# Shaping a minibinder against a PASTA domain-containing protein

A tyrosine stands beside a stretch of aliphatic side chains on the strands of this Actinomadura PASTA domain-containing protein, with acidic loops nearby. The sequence shown may be just one domain of it.

Target: MSGDGLMRTEHPEVAAEKVAACARDIADALNGYGVLGKAPEDVSPQPCDEVEVANPVSGEPAEAASRPWFVDYSPYVMMYIDYADLKTPDDVRPALAQVGARLADMGWTPRTASVDANELVIEAPGGGYGAVIGGIVLGDGQPRVTVIVSSPCLRHPGETAQET

Starting minibinder, 85 residues: MFKRFRSFAYLQVAFDMLEKKYKGDARFEILRARSEDGNHHFEVKLTNEKNKKIYDLEIILNFPKNKGLKELEKIAEELAKLLKQ

Predicted complex (target, then binder):
């Protein structure tokens, strides 16, 4: 029964640091095409599967006071979401190609694009963290590169402490 | 790994883009998100600050069925119509 490719346990602060490191790699890889406006540390947690078990504990957890986000649920995912304006629409493909190549040089592993030629799906070395980087032009005509960094689905180390 | 969160993240990016475009005339809040059979359902509150109207919306995104970025673009166009009133 045990598959052992299952959910890792990581503290949310560790996951936040790993997501931020990924975001920094991508910001560096994008250099020359655009600038991400959010600090790499500007991360946000979410319930992993949004299932009904994400019921909040009443009251505030004691650990929440020192940062703008907190996790009092399990499992969770840690994310960084931003975009960069590009100068022209013709920059979309070269920007994605440059990011993919530079991240590969840093040890990231490209994966098959899932839906669209204007997306790069790529995994960070060593642990199931990764990113989706895509080109988009909305109705304003502004070309953008979107950046979504995500942890894997993670178990909170405090999950069992709740019962005692 | 990313399919179940891609819809949420792209929707947040679209909302940020629209809020910037309309400079304080638009405010979006995702009130609830749920997944059902590969569909992501978002309950969204849009406040149009220019006319003071509040819209309670349900936005549905599907991966891979909806081609992600193209569906997002279409949704942003529909939302912009509400902001032009």
């Amino acid at each position: 029964m045990s598959g052992d490719g299952l959910m890792r346990t990581e503290h949310p602060e560790v996951a936040a640091e790993k997501v931020a490191a990924c975001a920094r790699d991508i910001a560096d890889a994008l250099n020359g095409y655009g600038v991400l406006g959010k600090a790499p540390e500007d991360v946000s947690p979410q319930p992993c599967d949004e299932v009904e078990v994400a019921n909040p504990v009443s009251g505030e957890p004691a650990e929440a006071a020192s940062r703008p986000w907190f996790v009092d649920y399990s499992p969770y995912v840690m994310m960084y979401i931003d975009y960069a304006d590009l100068k022209t629409p013709d920059d979309v493909r070269p920007a994605l190609a440059q990011v993919g190549a530079r991240l590969a040089d840093m040890g990231w592993t490209p994966r098959t694009a899932s839906v669209d030629a204007n997306e790069l799906v790529i995994e960070a070395p060593g642990g199931g963290y990764g990113a989706v980087i895509g080109g988009i032009v909305l109705g304003d005509g502004q070309p953008r590169v979107t950046v979504i960094v995500s942890s894997p689905c993670l178990r909170h180390p405090g999950e069992t402490a709740q019962e005692t | 790994m990313f399919k179940r969160f891609r819809s949420f993240a792209y929707l947040q990016v679209a909302f940020d883009m629209l809020e910037k475009k309309y400079k304080g005339d638009a405010r979006f809040e995702i009130l609830r998100a749920r997944s059902e059979d590969g569909n992501h359902h978002f309950e969204v509150k849009l406040t149009n600050e220019k006319n003071k109207k509040i819209y309670d919306l349900e936005i549905i995104l599907n991966f891979p069925k909806n081609k992600g970025l193209k569906e997002l673009e279409k949704i942003a166009e529909e939302l912009a119509k509400l902001l032009k009133q």

All structures and binding outcomes here are computed, and none comes from an experiment. Each round edits the parent, the best binder so far.

## Round 1

What does M17I do, given that Met17, on the binder's first helix, packs against target Leu138?

The edit is predicted to be strongly beneficial, and it carries forward. Ile17 meets target Tyr83 and Arg144 as well as Leu138, while binder Asp16 gains a salt bridge to target Lys38. A branched, less flexible side chain probably fits this pocket better.

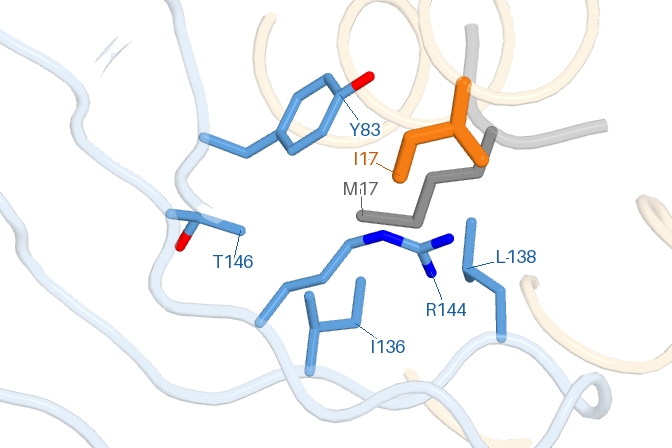
M17I near target Tyr83, Leu138 and Arg144, with the old side chain gray, the new one orange and target residues blue. Only one of the repeated predictions is pictured each time, with dashes for its possible hydrogen bonds; only those that persist from model to model count as bonds in the text.

## Round 2

How does F2A+I17M+R32Y fare? Phe2 touches target Cys153, Ile17 occupies its pocket, and Arg32, on the first strand, grazes target Val51.

The combination is predicted to be deleterious. Ala2 loses contact, Met17 keeps isoleucine's partners, and Tyr32 hydrogen-bonds to target Glu52. Restoring methionine is a plausible cost, given round 1.

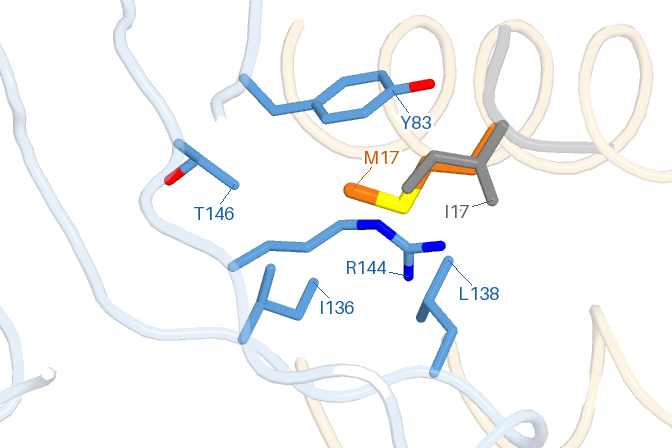
I17M near target Tyr83, Leu138 and Arg144.

## Round 3

What about A9G+I17M+E58K+E77K? Ala9 rests on target Ile81 and Ile148, Ile17 is as before, Glu58 has no partner, and Glu77 skims target Gly139.

A deleterious effect is predicted. Lys77 packs on target Gly139, but Gly9 barely reaches the isoleucines and the binder's Asp16 salt bridge disappears. Glycine may loosen both packing and helix, though methionine's return could also contribute.

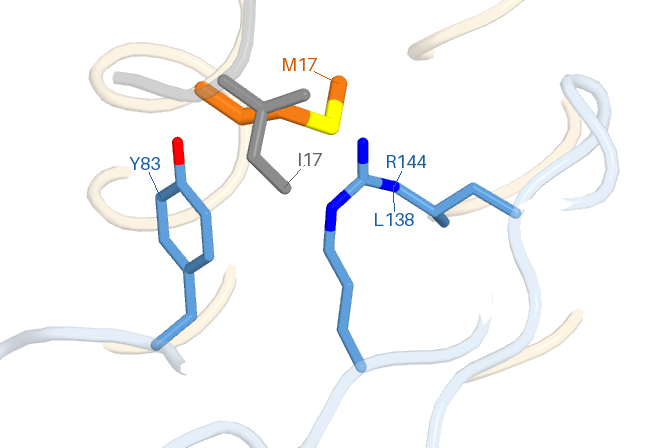
I17M beside target Tyr83, Leu138 and Arg144.

## Round 4

Val13 packs on target Tyr83 and Ala33 on target Val53, while Leu31 and Arg34 brush the target's Glu50–Asn55 loop. What follows from V13D+L31I+A33G+R34F?

The set is predicted to be strongly deleterious. The binder docks differently, with Asp13 out of contact, Ile31 on target Tyr83 and Gly33 bonded to target Ile81's backbone. A charge at a hydrophobic contact is one likely cause.

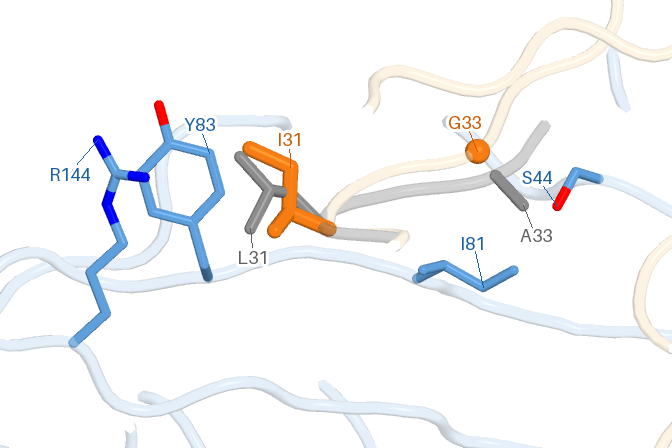
L31I+A33G near target Ile81 and Tyr83, with the old binder laid onto the new pose.

## Round 5

How does F2L+F5W+A9M+L69I compare? Phe2 touches target Cys153, Phe5 lies on target Cys48, Val77 and Met79, Ala9 meets the two isoleucines, and Leu69 contacts target Ile136.

These edits are predicted to be deleterious. In a different pose, Trp5 moves to the region of target Val132, and Met9 sits on target Met79 and Ile81. The extra bulk may not fit the original arrangement.

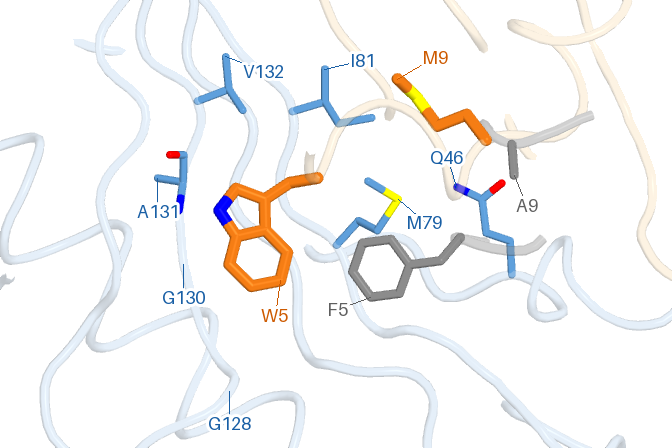
F5W+A9M near target Met79, Ile81 and Val132, with the old binder laid onto the new pose.

## Round 6

Val13 touches target Tyr83 and Glu73 touches target Leu138, while binder Ser7 and Leu83 lack partners. What does S7A+V13I+E73Q+L83I bring?

The variant is predicted to be beneficial and becomes the parent. Ile13 spans target Ile81, Tyr83 and Thr146, and binder Asp16 trades its salt bridge for a hydrogen bond to target Tyr83. Fuller hydrophobic packing may help, though no edit is isolated.

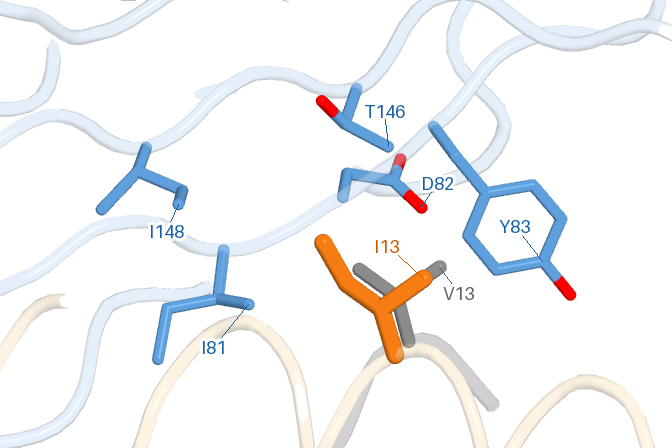
V13I among target Ile81, Tyr83 and Thr146.

## Round 7

What happens with Q12K+A14V+K21R+E77K? The old residues only graze target Ile81, Leu138, Asp140 and Gly139, respectively.

Together the edits are predicted to be beneficial, and all are kept. Val14 packs on target Leu138, Arg21 reaches target Asp140, and binder Gln73 hydrogen-bonds to target Val137's backbone. Added nonpolar surface and a guanidinium beside an acid plausibly suit this loop.

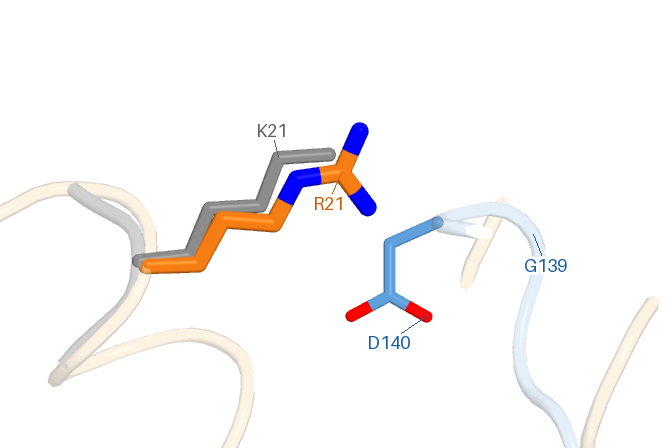
K21R near target Gly139 and Asp140.

## Round 8

Tyr10 hydrogen-bonds to target Glu119 and packs on target Thr146 and Ile148. Ile17 fills its pocket, Arg21 meets target Asp140, and Glu29 brushes target Asn55. How does Y10F+I17M+R21Q+E29A do?

The prediction is strongly deleterious. Phe10 keeps the packing without the bond, Gln21 barely reaches target Asp140, and binder Asn66 lets go of target Asp116. Methionine and the lost positive charge may both cost something.

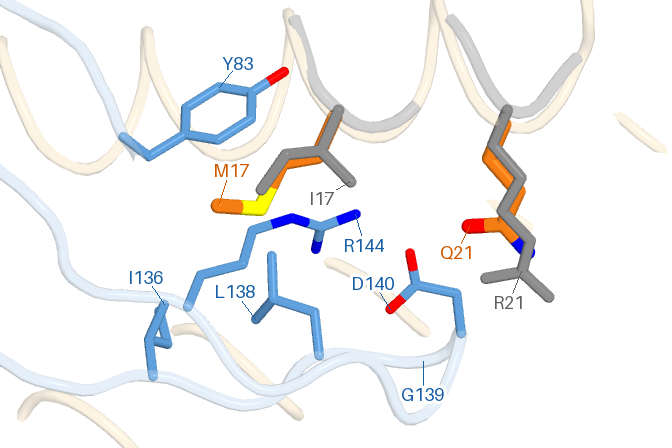
I17M+R21Q near target Tyr83, Leu138 and Asp140.

## Round 9

What comes of F5W+A9W+D16I+I30W? Phe5 and Ala9 hold their original contacts, Asp16 bonds to target Tyr83, and Ile30 touches target Val53.

This set is predicted to be strongly deleterious. The pose shifts, Trp5 makes only glancing contacts, Trp9 lies on target Met79 and Ile148, and Ile16 cannot hydrogen-bond to the tyrosine. The large rings probably crowd the helix out of place.

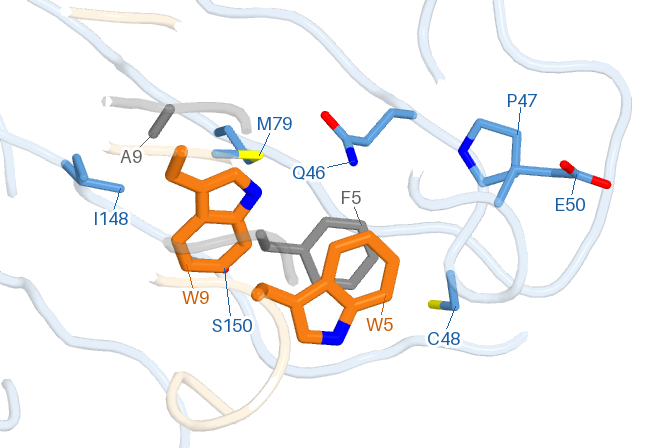
F5W+A9W near target Cys48, Met79 and Ile148.

## Round 10

Ala9 and Tyr10 flank target Ile148, Val14 touches target Leu138, and Gln73 bonds to target Val137. What is the effect of A9E+Y10D+V14E+Q73L?

It is predicted to be strongly deleterious. No reliable pose emerges, so new contacts cannot be assigned. Burying carboxylates against a hydrophobic surface near target Glu119 is probably costly.

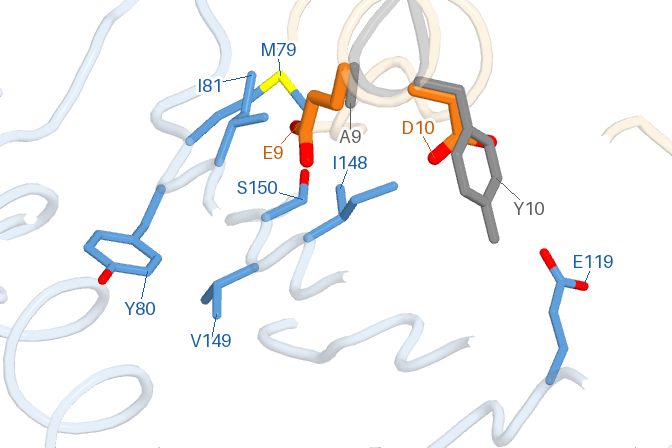
A9E+Y10D near target Ile81, Glu119 and Ile148, with the variant laid onto the parent's pose.

## Round 11

How does A9T+R21V+L72V turn out? Ala9 sits on the isoleucines, Arg21 meets target Asp140, and Leu72 skims target Ile136 and Leu138.

The trio is predicted to be strongly deleterious. Thr9 and Val21 keep their partners, but Val72 has none, and binder Val14 loses target Leu138. Contacts explain little of so large a change. Lost charge and weaker helix-forming residues may contribute.

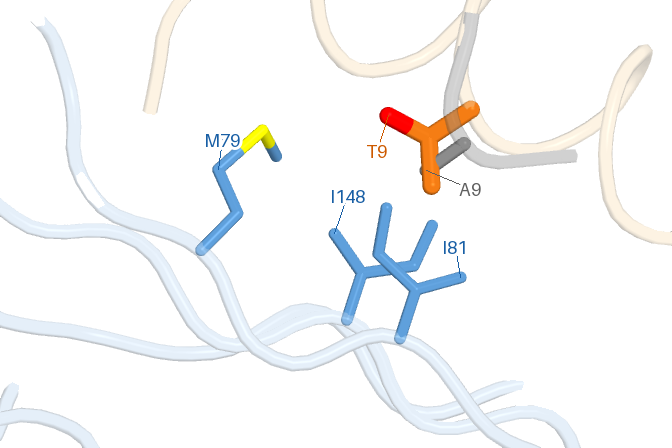
A9T near target Met79, Ile81 and Ile148.

## Round 12

Phe2 touches target Cys153, Arg4 bonds to target Cys48's backbone, Phe8 packs on target Gln46 and Val53, and Tyr10 lies on target Thr146 and Ile148. What does F2L+R4V+F8W+Y10N change?

A deleterious result is predicted. Trp8 finds target Met79 and Ile81, but Leu2 loses contact, Val4 lacks the bond, and Asn10 barely reaches its neighbors. Small, polar asparagine probably covers this patch poorly.

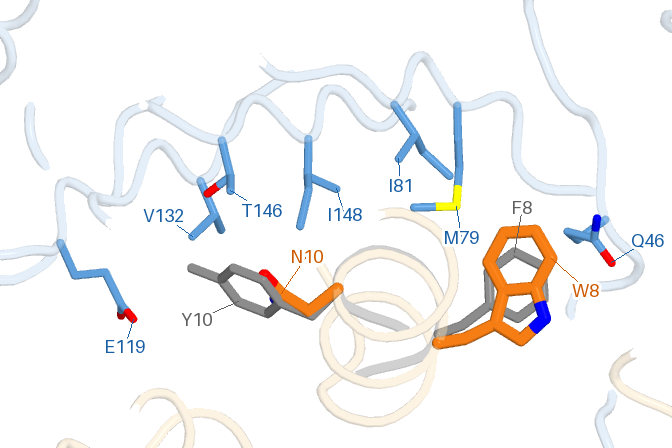
F8W+Y10N near target Gln46, Ile81, Thr146 and Ile148.

## Round 13

What about F8Q+I17E+R34Q+N66H? Phe8 contacts target Gln46 and Val53, Ile17 fills its pocket, Arg34 grazes target Glu50, and Asn66 bonds to target Asp116.

These edits are predicted to be strongly deleterious. The pose shifts, and although Gln8 bonds to target Gln46, Gln34 and His66 have no partners. Glu17 gives up the pocket packing and lies near target Asp140, where repulsion is likely.

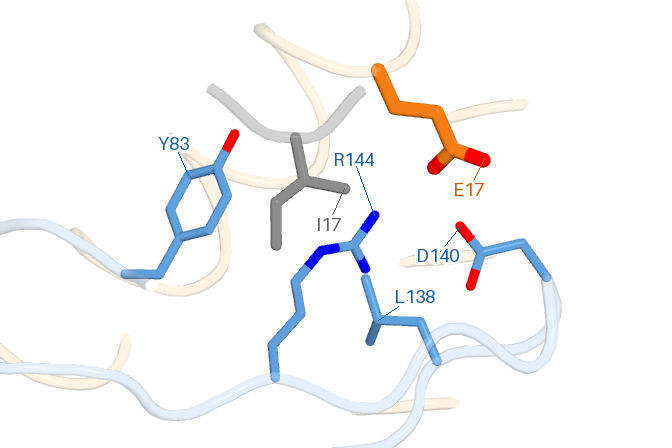
I17E near target Tyr83, Leu138, Asp140 and Arg144.

## Round 14

Arg4 bonds to target Cys48, Asp16 and Ile17 both meet target Tyr83, and Arg34 brushes target Glu50. How does R4A+D16V+I17Y+R34H fare?

The combination is predicted to be strongly deleterious. Tyr17 adds a bond to target Asp140's backbone, but Ala4 and Val16 lose their hydrogen bonds, and binder Val14 and Arg21 lose their packing. The larger ring may displace its neighbors.

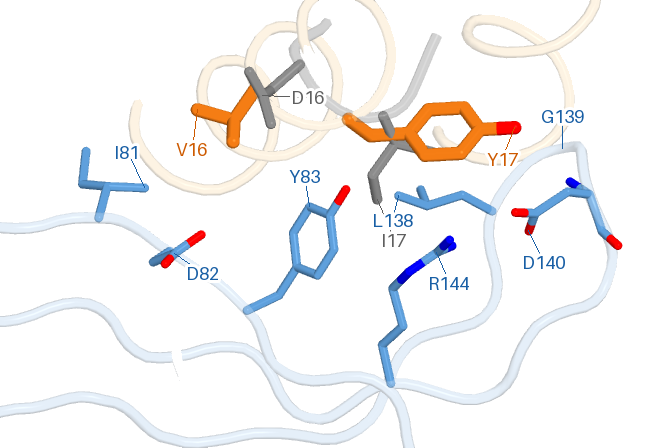
D16V+I17Y near target Tyr83, Leu138, Asp140 and Arg144.

## Round 15

What does Y10L+N62S+A76D do? Tyr10 bonds to target Glu119 while packing on target Thr146 and Ile148, Asn62 lacks a partner, and Ala76 touches target Leu138.

The set is predicted to be beneficial and gives a new parent. Leu10 keeps the packing, Asp76 bonds to target Gly139's backbone, and binder Ala33 pairs with target Val51's backbone. Credit cannot be divided, but the tyrosine's bond appears dispensable, as does binder Asn66's now absent contact with target Asp116.

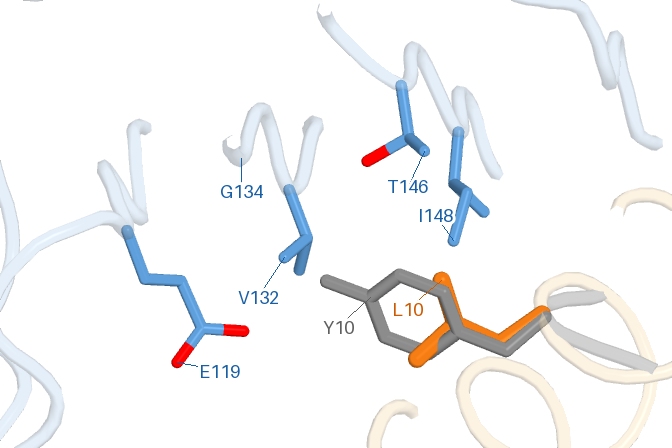
Y10L near target Glu119, Thr146 and Ile148.

## Round 16

Lys65 sits in a binder loop without a steady target contact. What is the effect of K65R?

It is predicted to be neutral, so the parent stays. Arg65 also finds no partner, as might be expected of a charge-preserving swap outside the interface.

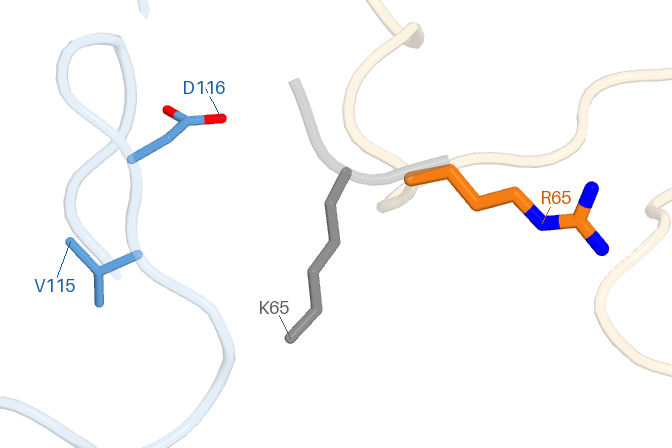
K65R near target Val115 and Asp116.

## What the target wants

The best design comes from round 15 and retains the edits of rounds 1, 6 and 7. It is predicted to bind far better than the start, with a confidently modelled interface.

Final binder: MFKRFRAFALLKIVFDILEKRYKGDARFEILRARSEDGNHHFEVKLTNEKNKKIYDLEIILSFPKNKGLKELQKIDKELAKLIKQ

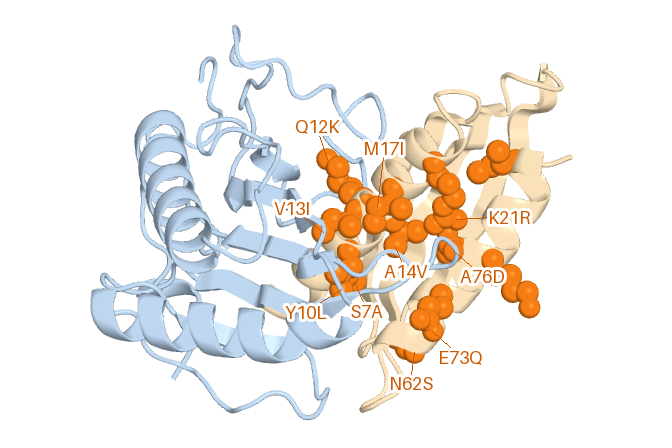
The final complex, with the target pale blue, the binder pale orange and side chains that differ from the start as orange spheres.

The predictions favor a closely fitted hydrophobic face on the binder's first helix: Phe5 over target Val77 and Met79, small Ala9 against target Ile81 and Ile148, and Leu10 on target Thr146 and Ile148. Branched Ile13, Val14 and Ile17 cover the area around target Tyr83 and Leu138, with isoleucine at 17 the only benefit traced to a single edit.

At the rim, the favored design uses polar side chains. Binder Arg6, Arg21 and Arg32 pair with target Glu119, Asp140 and Glu52, while binder Asp16 and Lys20 bond to target Tyr83. Binder Arg4, Gln73 and Asp76 bond to the target's backbone, and binder Leu31 and Ala33 pair along the backbone of target Val53 and Val51.

Although the evidence comes mostly from combined edits, the predictions argue against acids on the hydrophobic face, tryptophan at binder position 5, replacing Ala9 or Ile17, and removing the positive charge at 21.